Researcher: What surface does this nanobody cover on its target, a DUF1048 domain-containing protein from Bacillota?

The target sequence is: MEINIFSILQRWKQEKAEYRRYKKRINSLPRDYQIVMNEIENFLWTSAADHDSAMFMFKVLQDVLEFFESKAQEGMDVLDVVGQDVGGFCDDLLHELQGQTWNGKRKEQLNENIRKKLGRGE

The starting binder is: EVQLLESGGGEVQPGGSLRLSCAASGFTLSDYSMHWYRQAPGKQREWVSTINQEGITSYAESVKGRFTISRDNAKNTLYLQMSSLRAEDTAVYYCARLRNLDGLGYVWGQGTLVTVKP

Predicted starting complex, target first:
């Protein structure tokens, strides 16, 4: 355990208005959506390894919140939204965003720089 | 580009069977949970079935025991085998997958109509 995500979130609770607004929006969801949203939070926060990955995961969670707000407004049951498989939904989410992680972008940039310097746009 | 193309719909008698297909392009189908949804006239789109990345399947209570979701990874195609069809199964059937493009949402195919004659 290289970083205590709990301490980052405690600091954000005090210092980051955007995080406080996000948590308030979760509390405005229907109860079943709140339960599922909280479980998704728990799952994704365990994937954060440092402050930068925590910021990225926060952006991901804001996207999920917007999606859930839209589906709740449509009156959909939350389990139907996630295909009755919240774990699979999380796996899909992480796979869909895999190339957009901070580390993924850094790796892609490194590979591109090497290709340019070696003259191999193969 | 991600595309989903449903086929196999048609008219069928009560108690009959149909197999729906969903051809996927632009992505590897087994990397995602794949879903079937349906929408009857005047109703909201409802979840029918899911097969996740590991191949574990789930079903809405209304179709359990009558519908089977499956996939053929070599053909990059999702299937819904429907049997013991009833009038209430009449709907446009859609396959779907999660995508994050200009916001999180599902990508849908065009749909295929299943009509179960009374």
């Amino acid at each position: 355990m290289e970083i205590n995500i709990f301490s980052i979130l405690q600091r954000w609770k005090q210092e980051k208005a955007e995080y406080r607004r996000y948590k308030k929006r979760i509390n405005s969801l229907p109860r079943d959506y709140q339960i599922v949203m909280n479980e998704i939070e728990n799952f994704l926060w365990t994937s954060a390894a440092d402050h930068d990955s925590a910021m990225f995961m926060f952006k991901v969670l804001q996207d999920v919140l917007e999606f859930f707000e839209s589906k709740a407004q449509e009156g959909m049951d939350v389990l139907d939204v996630v295909g009755q498989d919240v774990g699979g939904f999380c796996d899909d989410l992480l796979h869909e965003l895999q190339g957009q992680t901070w580390n993924g972008k850094r790796k892609e940039q490194l590979n591109e720089n090497i290709r340019k310097k070696l003259g191999r746009g193969e | 580009e991600v595309q989903l193309l449903e086929s196999g719909g048609g008219e069928v008698q009560p108690g009959g069977s149909l197999r729906l297909s969903c051809a996927a392009s632009g992505f590897t189908l087994s990397d995602y949970s794949m879903h079937w949804y349906r929408q009857a006239p005047g109703k909201q789109r409802e979840w029918v079935s899911t097969i996740n990345q590991e191949g574990i399947t789930s079903y809405a209570e209304s179709v359990k025991g009558r519908f089977t979701i499956s996939r053929d990874n070599a053909k990059n195609t999702l299937y819904l085998q429907m049997s013991s069809l009833r009038a209430e199964d009449t709907a446009v059937y859609y396959c779907a997958r999660l995508r994050n493009l200009d916001g999180l949402g599902y990508v849908w195919g065009q749909g295929t109509l299943v009509t179960v004659k009374p």

Modeller: It covers helices and a connecting loop, where the target's hydrophobic Val64, Phe67, Phe89 and Leu93 lie among acidic Asp63, Asp85, Asp92 and Glu96. Numbering runs sequentially along each chain, without an antibody scheme. All structures and binding effects here are computed, and only experiments could confirm them.

Researcher: How does Leu98→Thr + Asn100→Ile stack up against the starting design?

Modeller: Far behind it in predicted binding. In CDR3, Leu98 rests against the target's Phe89, Asp92 and Leu93, while Asn100 hydrogen-bonds to target Asp63 and, through its backbone, Glu96. The variant has no reliable bound structure. Losing leucine's hydrophobic contact is a plausible cause, but the two changes cannot be separated.

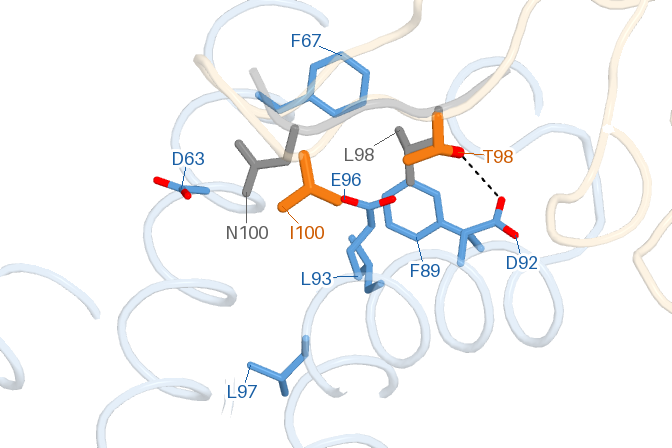
Leu98→Thr + Asn100→Ile, with old side chains gray, new ones orange, and target residues including Asp63, Phe89 and Leu93 blue. Each close-up shows one of several predicted models, with close polar atoms joined by dashes; some don't hold up in repeat predictions, and the text doesn't count them.

Researcher: Is the Tyr106→Ala variant a stronger binder?

Modeller: No, it is predicted to be much weaker. This CDR3 tyrosine lies against target Phe67 and hydrogen-bonds to the backbone of target Val81. Alanine has neither ring nor hydroxyl, which probably explains why the variant cannot be placed with confidence.

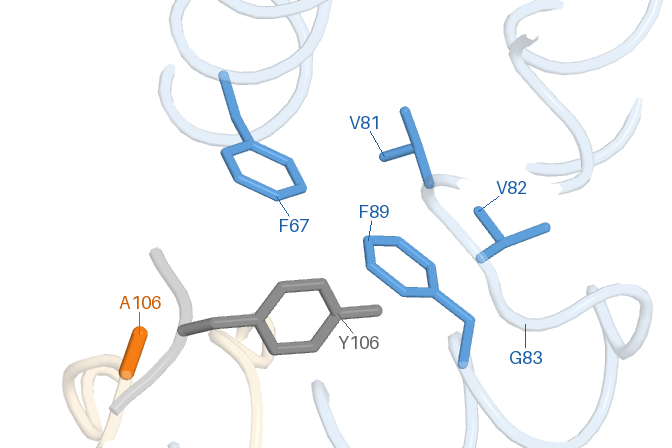
Tyr106→Ala laid onto the earlier design's pose, near target Phe67 and Val81.

Researcher: How would you classify the effect of Ser58→Phe on binding?

Modeller: Increased, by prediction, making this the running best. In CDR2, serine's hydrogen bond to the backbone of target Gly83 gives way to a ring lying against Gln84 and Asp85. Covering this target loop seems worth more than the small polar contact.

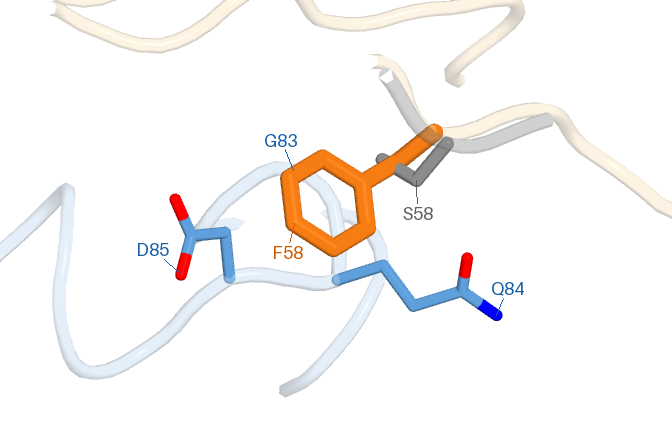
Ser58→Phe beside target Gly83, Gln84 and Asp85.

Researcher: How does Ser33→Arg + Gly105→Tyr compare with the running best?

Modeller: Roughly level in computed binding, so neither is kept. Ser33 in CDR1 hydrogen-bonds to target Asp92 through both side chain and backbone. Arginine instead forms salt bridges with target Asp85 and Asp92 and bonds to the Gly88 backbone, but the binder's Asp31 and Tyr32 lose contacts, perhaps offsetting that. CDR3 position 105 only grazes target Phe67 either way.

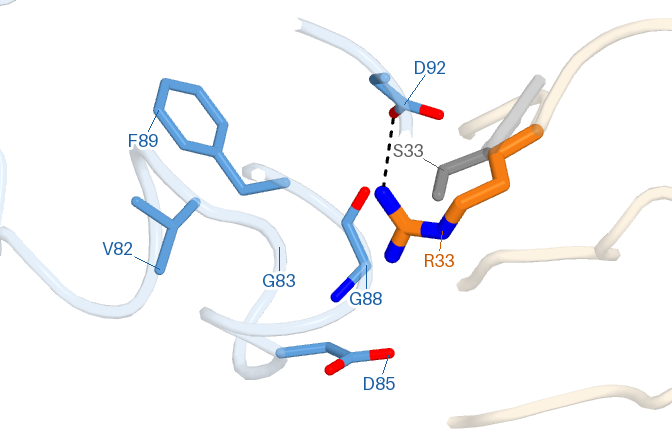
Ser33→Arg near target Asp85, Gly88 and Asp92.

Researcher: Does Ser33→Lys make a stronger binder?

Modeller: No, a far weaker one is predicted, with no trustworthy bound arrangement. Lysine might seem suited to an acidic surface, but it removes the hydroxyl that bonds to target Asp92. Serine's close fit may matter more than complementary charge.

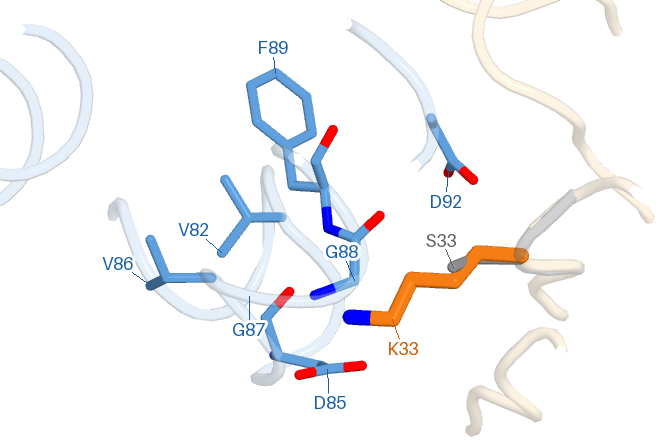
Ser33→Lys laid onto the earlier design's pose, near target Asp85 and Asp92.

Researcher: Is binding increased, decreased or unchanged with Asn100→Lys?

Modeller: Essentially unchanged in the prediction, so asparagine stays. Lysine turns the hydrogen bond with target Asp63 into a salt bridge, reaches target Leu97 and keeps the backbone bond to Glu96. The cost of drawing a charge out of water may cancel those gains.

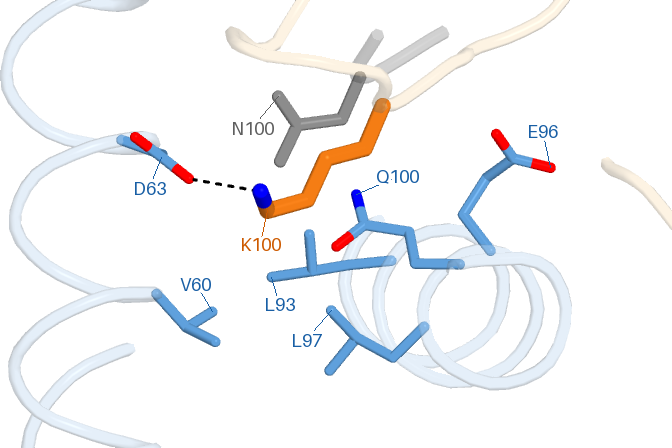
Asn100→Lys among target Asp63, Glu96 and Leu97.

Researcher: Where does Tyr32→Asn stand against the running best?

Modeller: Behind it, as modelled. The CDR1 tyrosine spans the target's Asp92, His95 and Glu96 and hydrogen-bonds to the last, whereas asparagine only brushes Asp92. The binder's Asn100 also loses its hydrogen bonds. Asparagine appears too short to cover this stretch of helix.

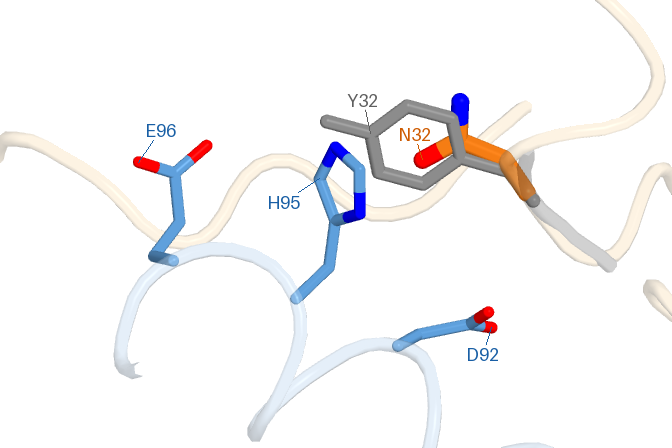
Tyr32→Asn beside target Asp92, His95 and Glu96.

Researcher: Is Asn52→Lys + Gln53→Asn a stronger binder?

Modeller: No, its predicted binding is far weaker. In CDR2, Lys52 replaces a hydrogen bond to target Asp85 with a salt bridge, while the shorter Asn53 loses glutamine's bond to target Asp92. The binder's Asp31 and Tyr32 shed contacts too. Either change could be responsible.

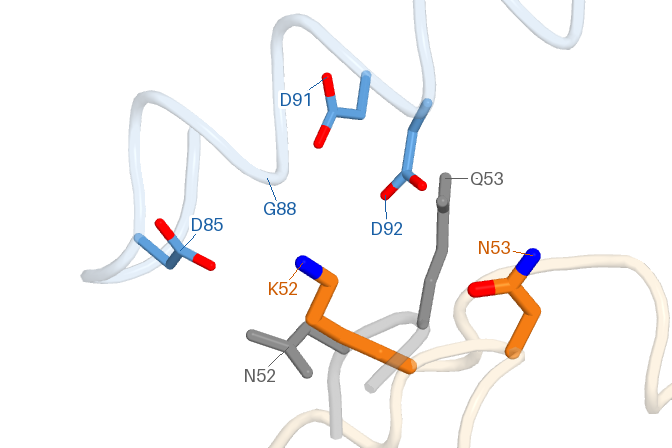
Asn52→Lys + Gln53→Asn near target Asp85 and Asp92.

Researcher: How do you classify the effect of Thr50→His?

Modeller: Computed binding is sharply decreased. Histidine keeps this CDR2 position's hydrogen bond to the backbone of target Gly83 and adds one to Asp85. Elsewhere, despite some new packing, the binder's Tyr37 and Asn100 lose bonds to target Val81 and Asp63, and its Phe58 leaves target Gln84. The bulkier ring may shift how the binder sits.

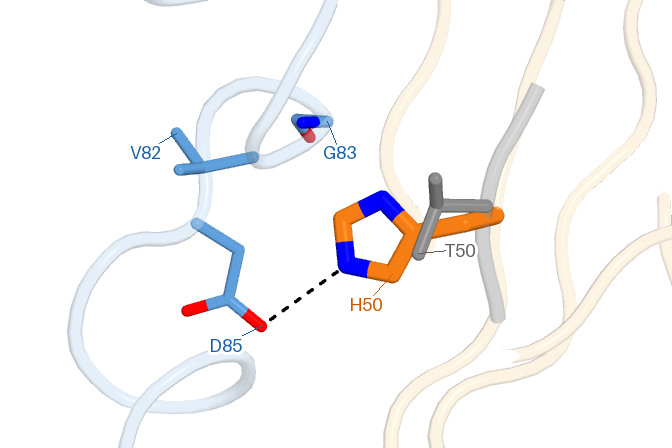
Thr50→His beside target Val82, Gly83 and Asp85.

Researcher: How does Asp31→Pro + Tyr59→Leu stack up against the running best?

Modeller: It is predicted to fall behind. Proline in CDR1 meets target His95 as aspartate does, and leucine in CDR2 loses tyrosine's faint touch on target Gln84. The binder's Tyr32 also loses packing against target Asp92 and Glu96. Proline might constrain CDR1, but this round isolates neither change.

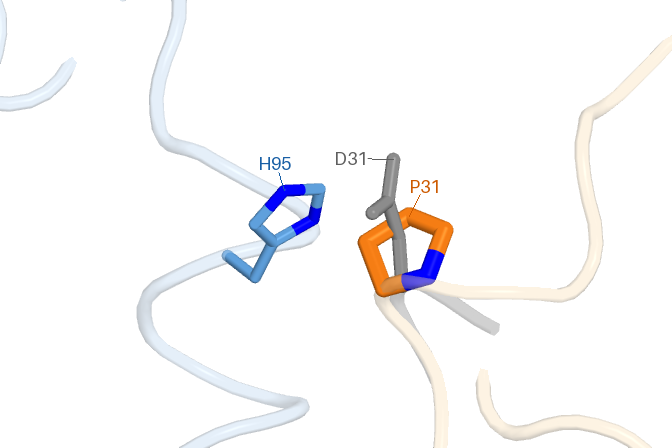
Asp31→Pro next to target His95.

Researcher: Does Asn100→Leu bind more strongly?

Modeller: Yes, it is predicted to, and it joins Phe58 in the running best. Leucine gives up the hydrogen bond to target Asp63, keeps the backbone bond to Glu96, and nestles against both residues and target Leu97. This site seems to reward nonpolar bulk, since even acidic side chains offer carbon atoms to lean on.

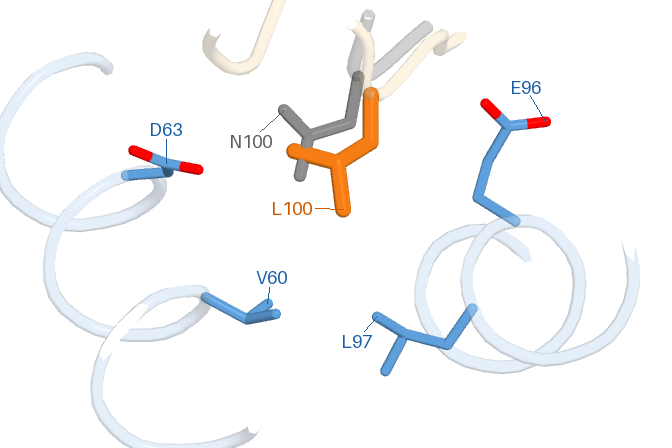
Asn100→Leu among target Val60, Asp63, Glu96 and Leu97.

Researcher: What is the effect of Leu101→Thr + Leu104→Met on binding?

Modeller: Decreased, according to the prediction. In CDR3, Thr101 skims target Gln100 where leucine has no lasting contact. Met104 meets the same target residues as leucine: Asp63, Val64, Phe67 and Leu93. The binder's Leu100 loses touch with target Asp63, but other contacts appear, leaving no clear explanation.

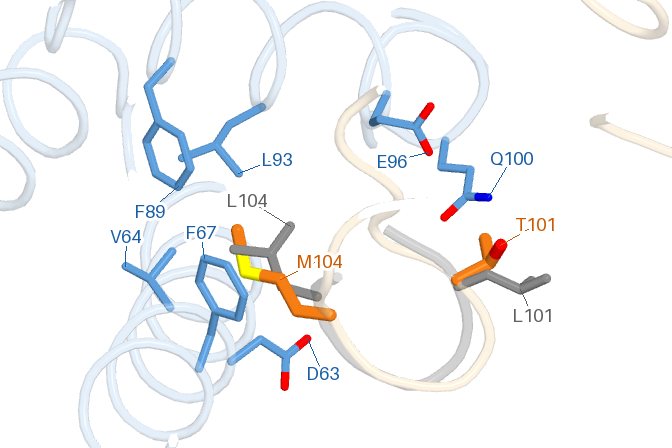
Leu101→Thr + Leu104→Met near target Val64, Phe67, Leu93 and Gln100.

Researcher: How does Leu100→Thr compare with the running best?

Modeller: It trails in modelled binding. Threonine touches the target's Leu93 and Glu96 but loses leucine's contacts with Asp63 and Leu97, along with the backbone bond to Glu96. A shorter, more polar side chain probably fills this site less well.

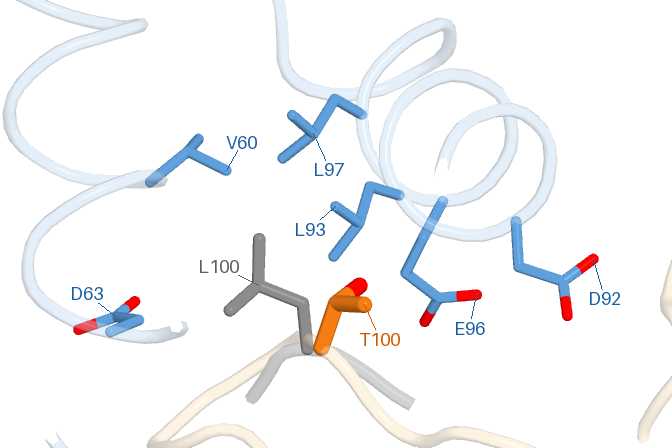
Leu100→Thr among target Asp63, Leu93, Glu96 and Leu97.

Researcher: Does Ser33→Arg on its own give a stronger binder?

Modeller: No, it is expected to be weaker. Arginine again forms salt bridges with target Asp85 and Asp92 in place of serine's hydrogen bonds. Again the binder's Asp31 leaves target His95, and its Tyr32 loses packing on Asp92 and the bond to Glu96. A long side chain here appears to unsettle its neighbours.

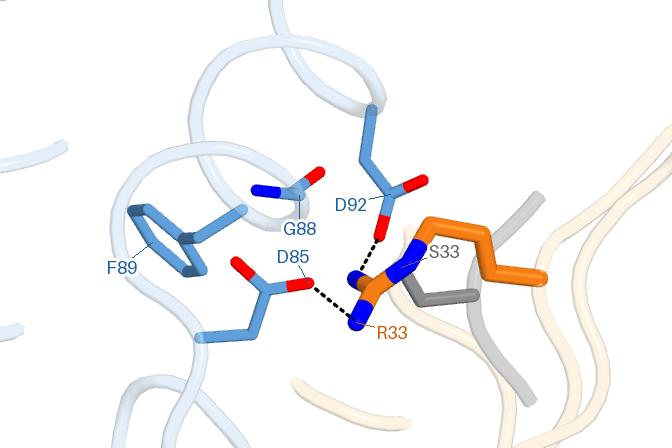
Ser33→Arg beside target Asp85, Gly88, Phe89 and Asp92.

Researcher: How would you classify Phe58→Tyr + Gly105→Tyr?

Modeller: Predicted binding is increased, and both enter the running best. Tyr58 covers target Gln84 and Asp85 as phenylalanine does, and Tyr105, like glycine, hardly reaches target Phe67. The new contact is a salt bridge from the binder's Arg99 to target Glu96, so the benefit may be indirect, through the shape of CDR3.

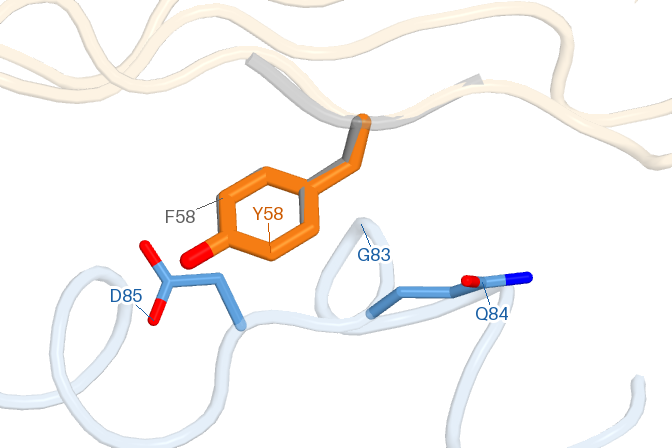
Phe58→Tyr beside target Gly83, Gln84 and Asp85.

Researcher: Where does Arg99→Trp + Tyr106→Met stand against the running best?

Modeller: Far behind, as computed. Tryptophan forfeits the salt bridge with target Glu96. Methionine only brushes target Phe67 and Val81, without tyrosine's packing or hydrogen bond. Both losses could matter, and the result fits the earlier one for alanine at binder position 106.

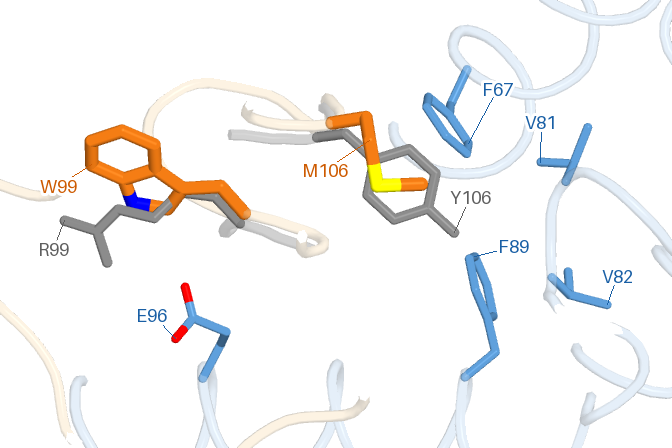
Arg99→Trp + Tyr106→Met near target Phe67, Val81 and Glu96.

Researcher: Is the Tyr58→Phe variant a stronger binder?

Modeller: No, it is predicted to bind about as well, so tyrosine stays. Phenylalanine keeps contact with target Asp85, though not Gln84. The hydroxyl seems dispensable, which points to the binder's Tyr105 as the likelier source of the gain when the two tyrosines come in together.

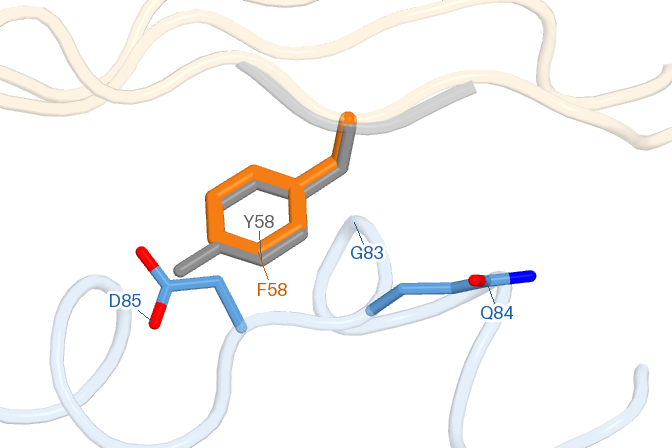
Tyr58→Phe beside target Gly83, Gln84 and Asp85.

Researcher: Is binding increased, decreased or unchanged with Asp31→Thr?

Modeller: About unchanged in the prediction, and aspartate is retained. Both side chains lean on target His95, suggesting that this contact does not depend on a negative charge.

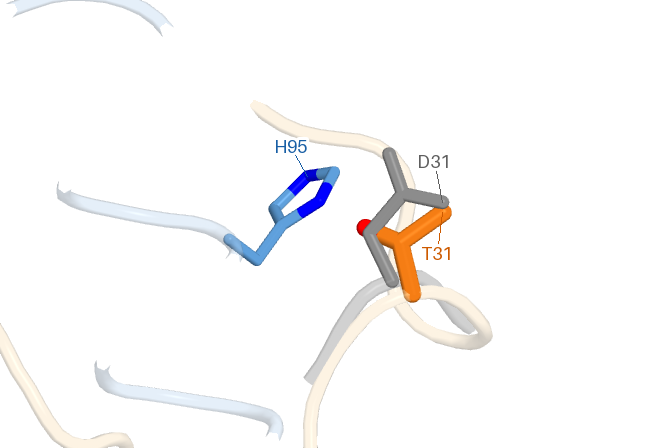
Asp31→Thr next to target His95.

Researcher: How does Tyr59→Trp stack up against the running best?

Modeller: Roughly level in expected binding, so it is not carried forward. Either ring only grazes target Gln84, consistent with a peripheral position. The binder's Thr50 loses its bond to the backbone of target Gly83 without an evident penalty.

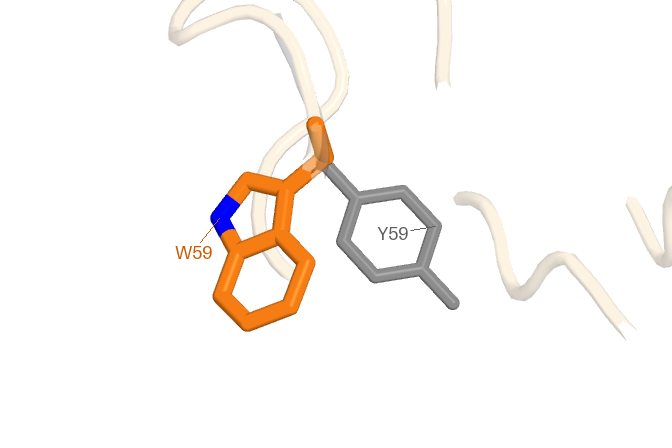
Tyr59→Trp, with no target residue close enough to be drawn.

Researcher: Which design is best overall?

Modeller: The one carrying Ser58→Tyr + Asn100→Leu + Gly105→Tyr. It is predicted to bind far better than the start, and its interface is modelled with confidence.

Its sequence is: EVQLLESGGGEVQPGGSLRLSCAASGFTLSDYSMHWYRQAPGKQREWVSTINQEGITYYAESVKGRFTISRDNAKNTLYLQMSSLRAEDTAVYYCARLRLLDGLYYVWGQGTLVTVKP

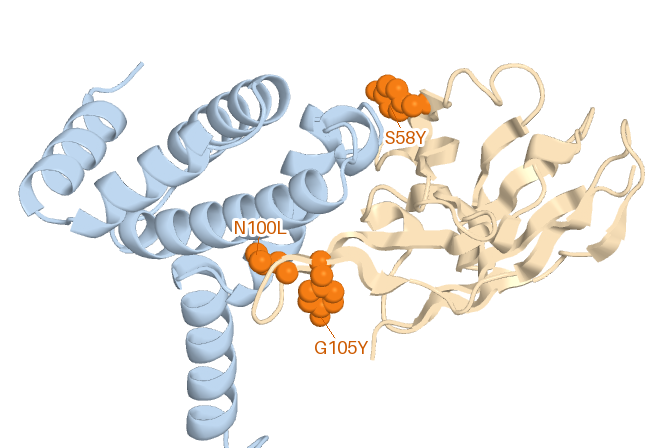
The whole final complex, with the target pale blue, the binder pale orange, and side chains that differ from the start as orange spheres.

Researcher: What does this target want from a binder?

Modeller: The predictions favor hydrophobic CDR3 side chains against the helices. The binder's Leu98 and Leu104 cover the target's Val64, Phe67, Phe89 and Leu93, and its Leu100 reaches target Val60 and Leu97. Binder Tyr106 supplies a ring for target Phe67 and a hydrogen bond to the Val81 backbone, while binder Arg97 and Arg99 pair with target Glu96. Tyrosine at binder position 105 probably helps indirectly.

Over the target's loop, they favor phenylalanine or tyrosine at binder position 58 and a compact threonine at 50, alongside the framework contacts of Tyr37 and Trp47. Around target Asp85 and Asp92, they favor neutral hydrogen-bonding partners, the binder's Ser33, Asn52 and Gln53, with its Tyr32 lying along the helix. Binder position 31 tolerates threonine, and 59 tolerates tryptophan.

They argue against shrinking binder residues 32, 100 or 106, putting histidine at 50, or placing a long positive side chain at 33. Although this surface is acidic, an added salt bridge does not by itself promise better predicted binding, especially when neighbouring contacts are lost along the way.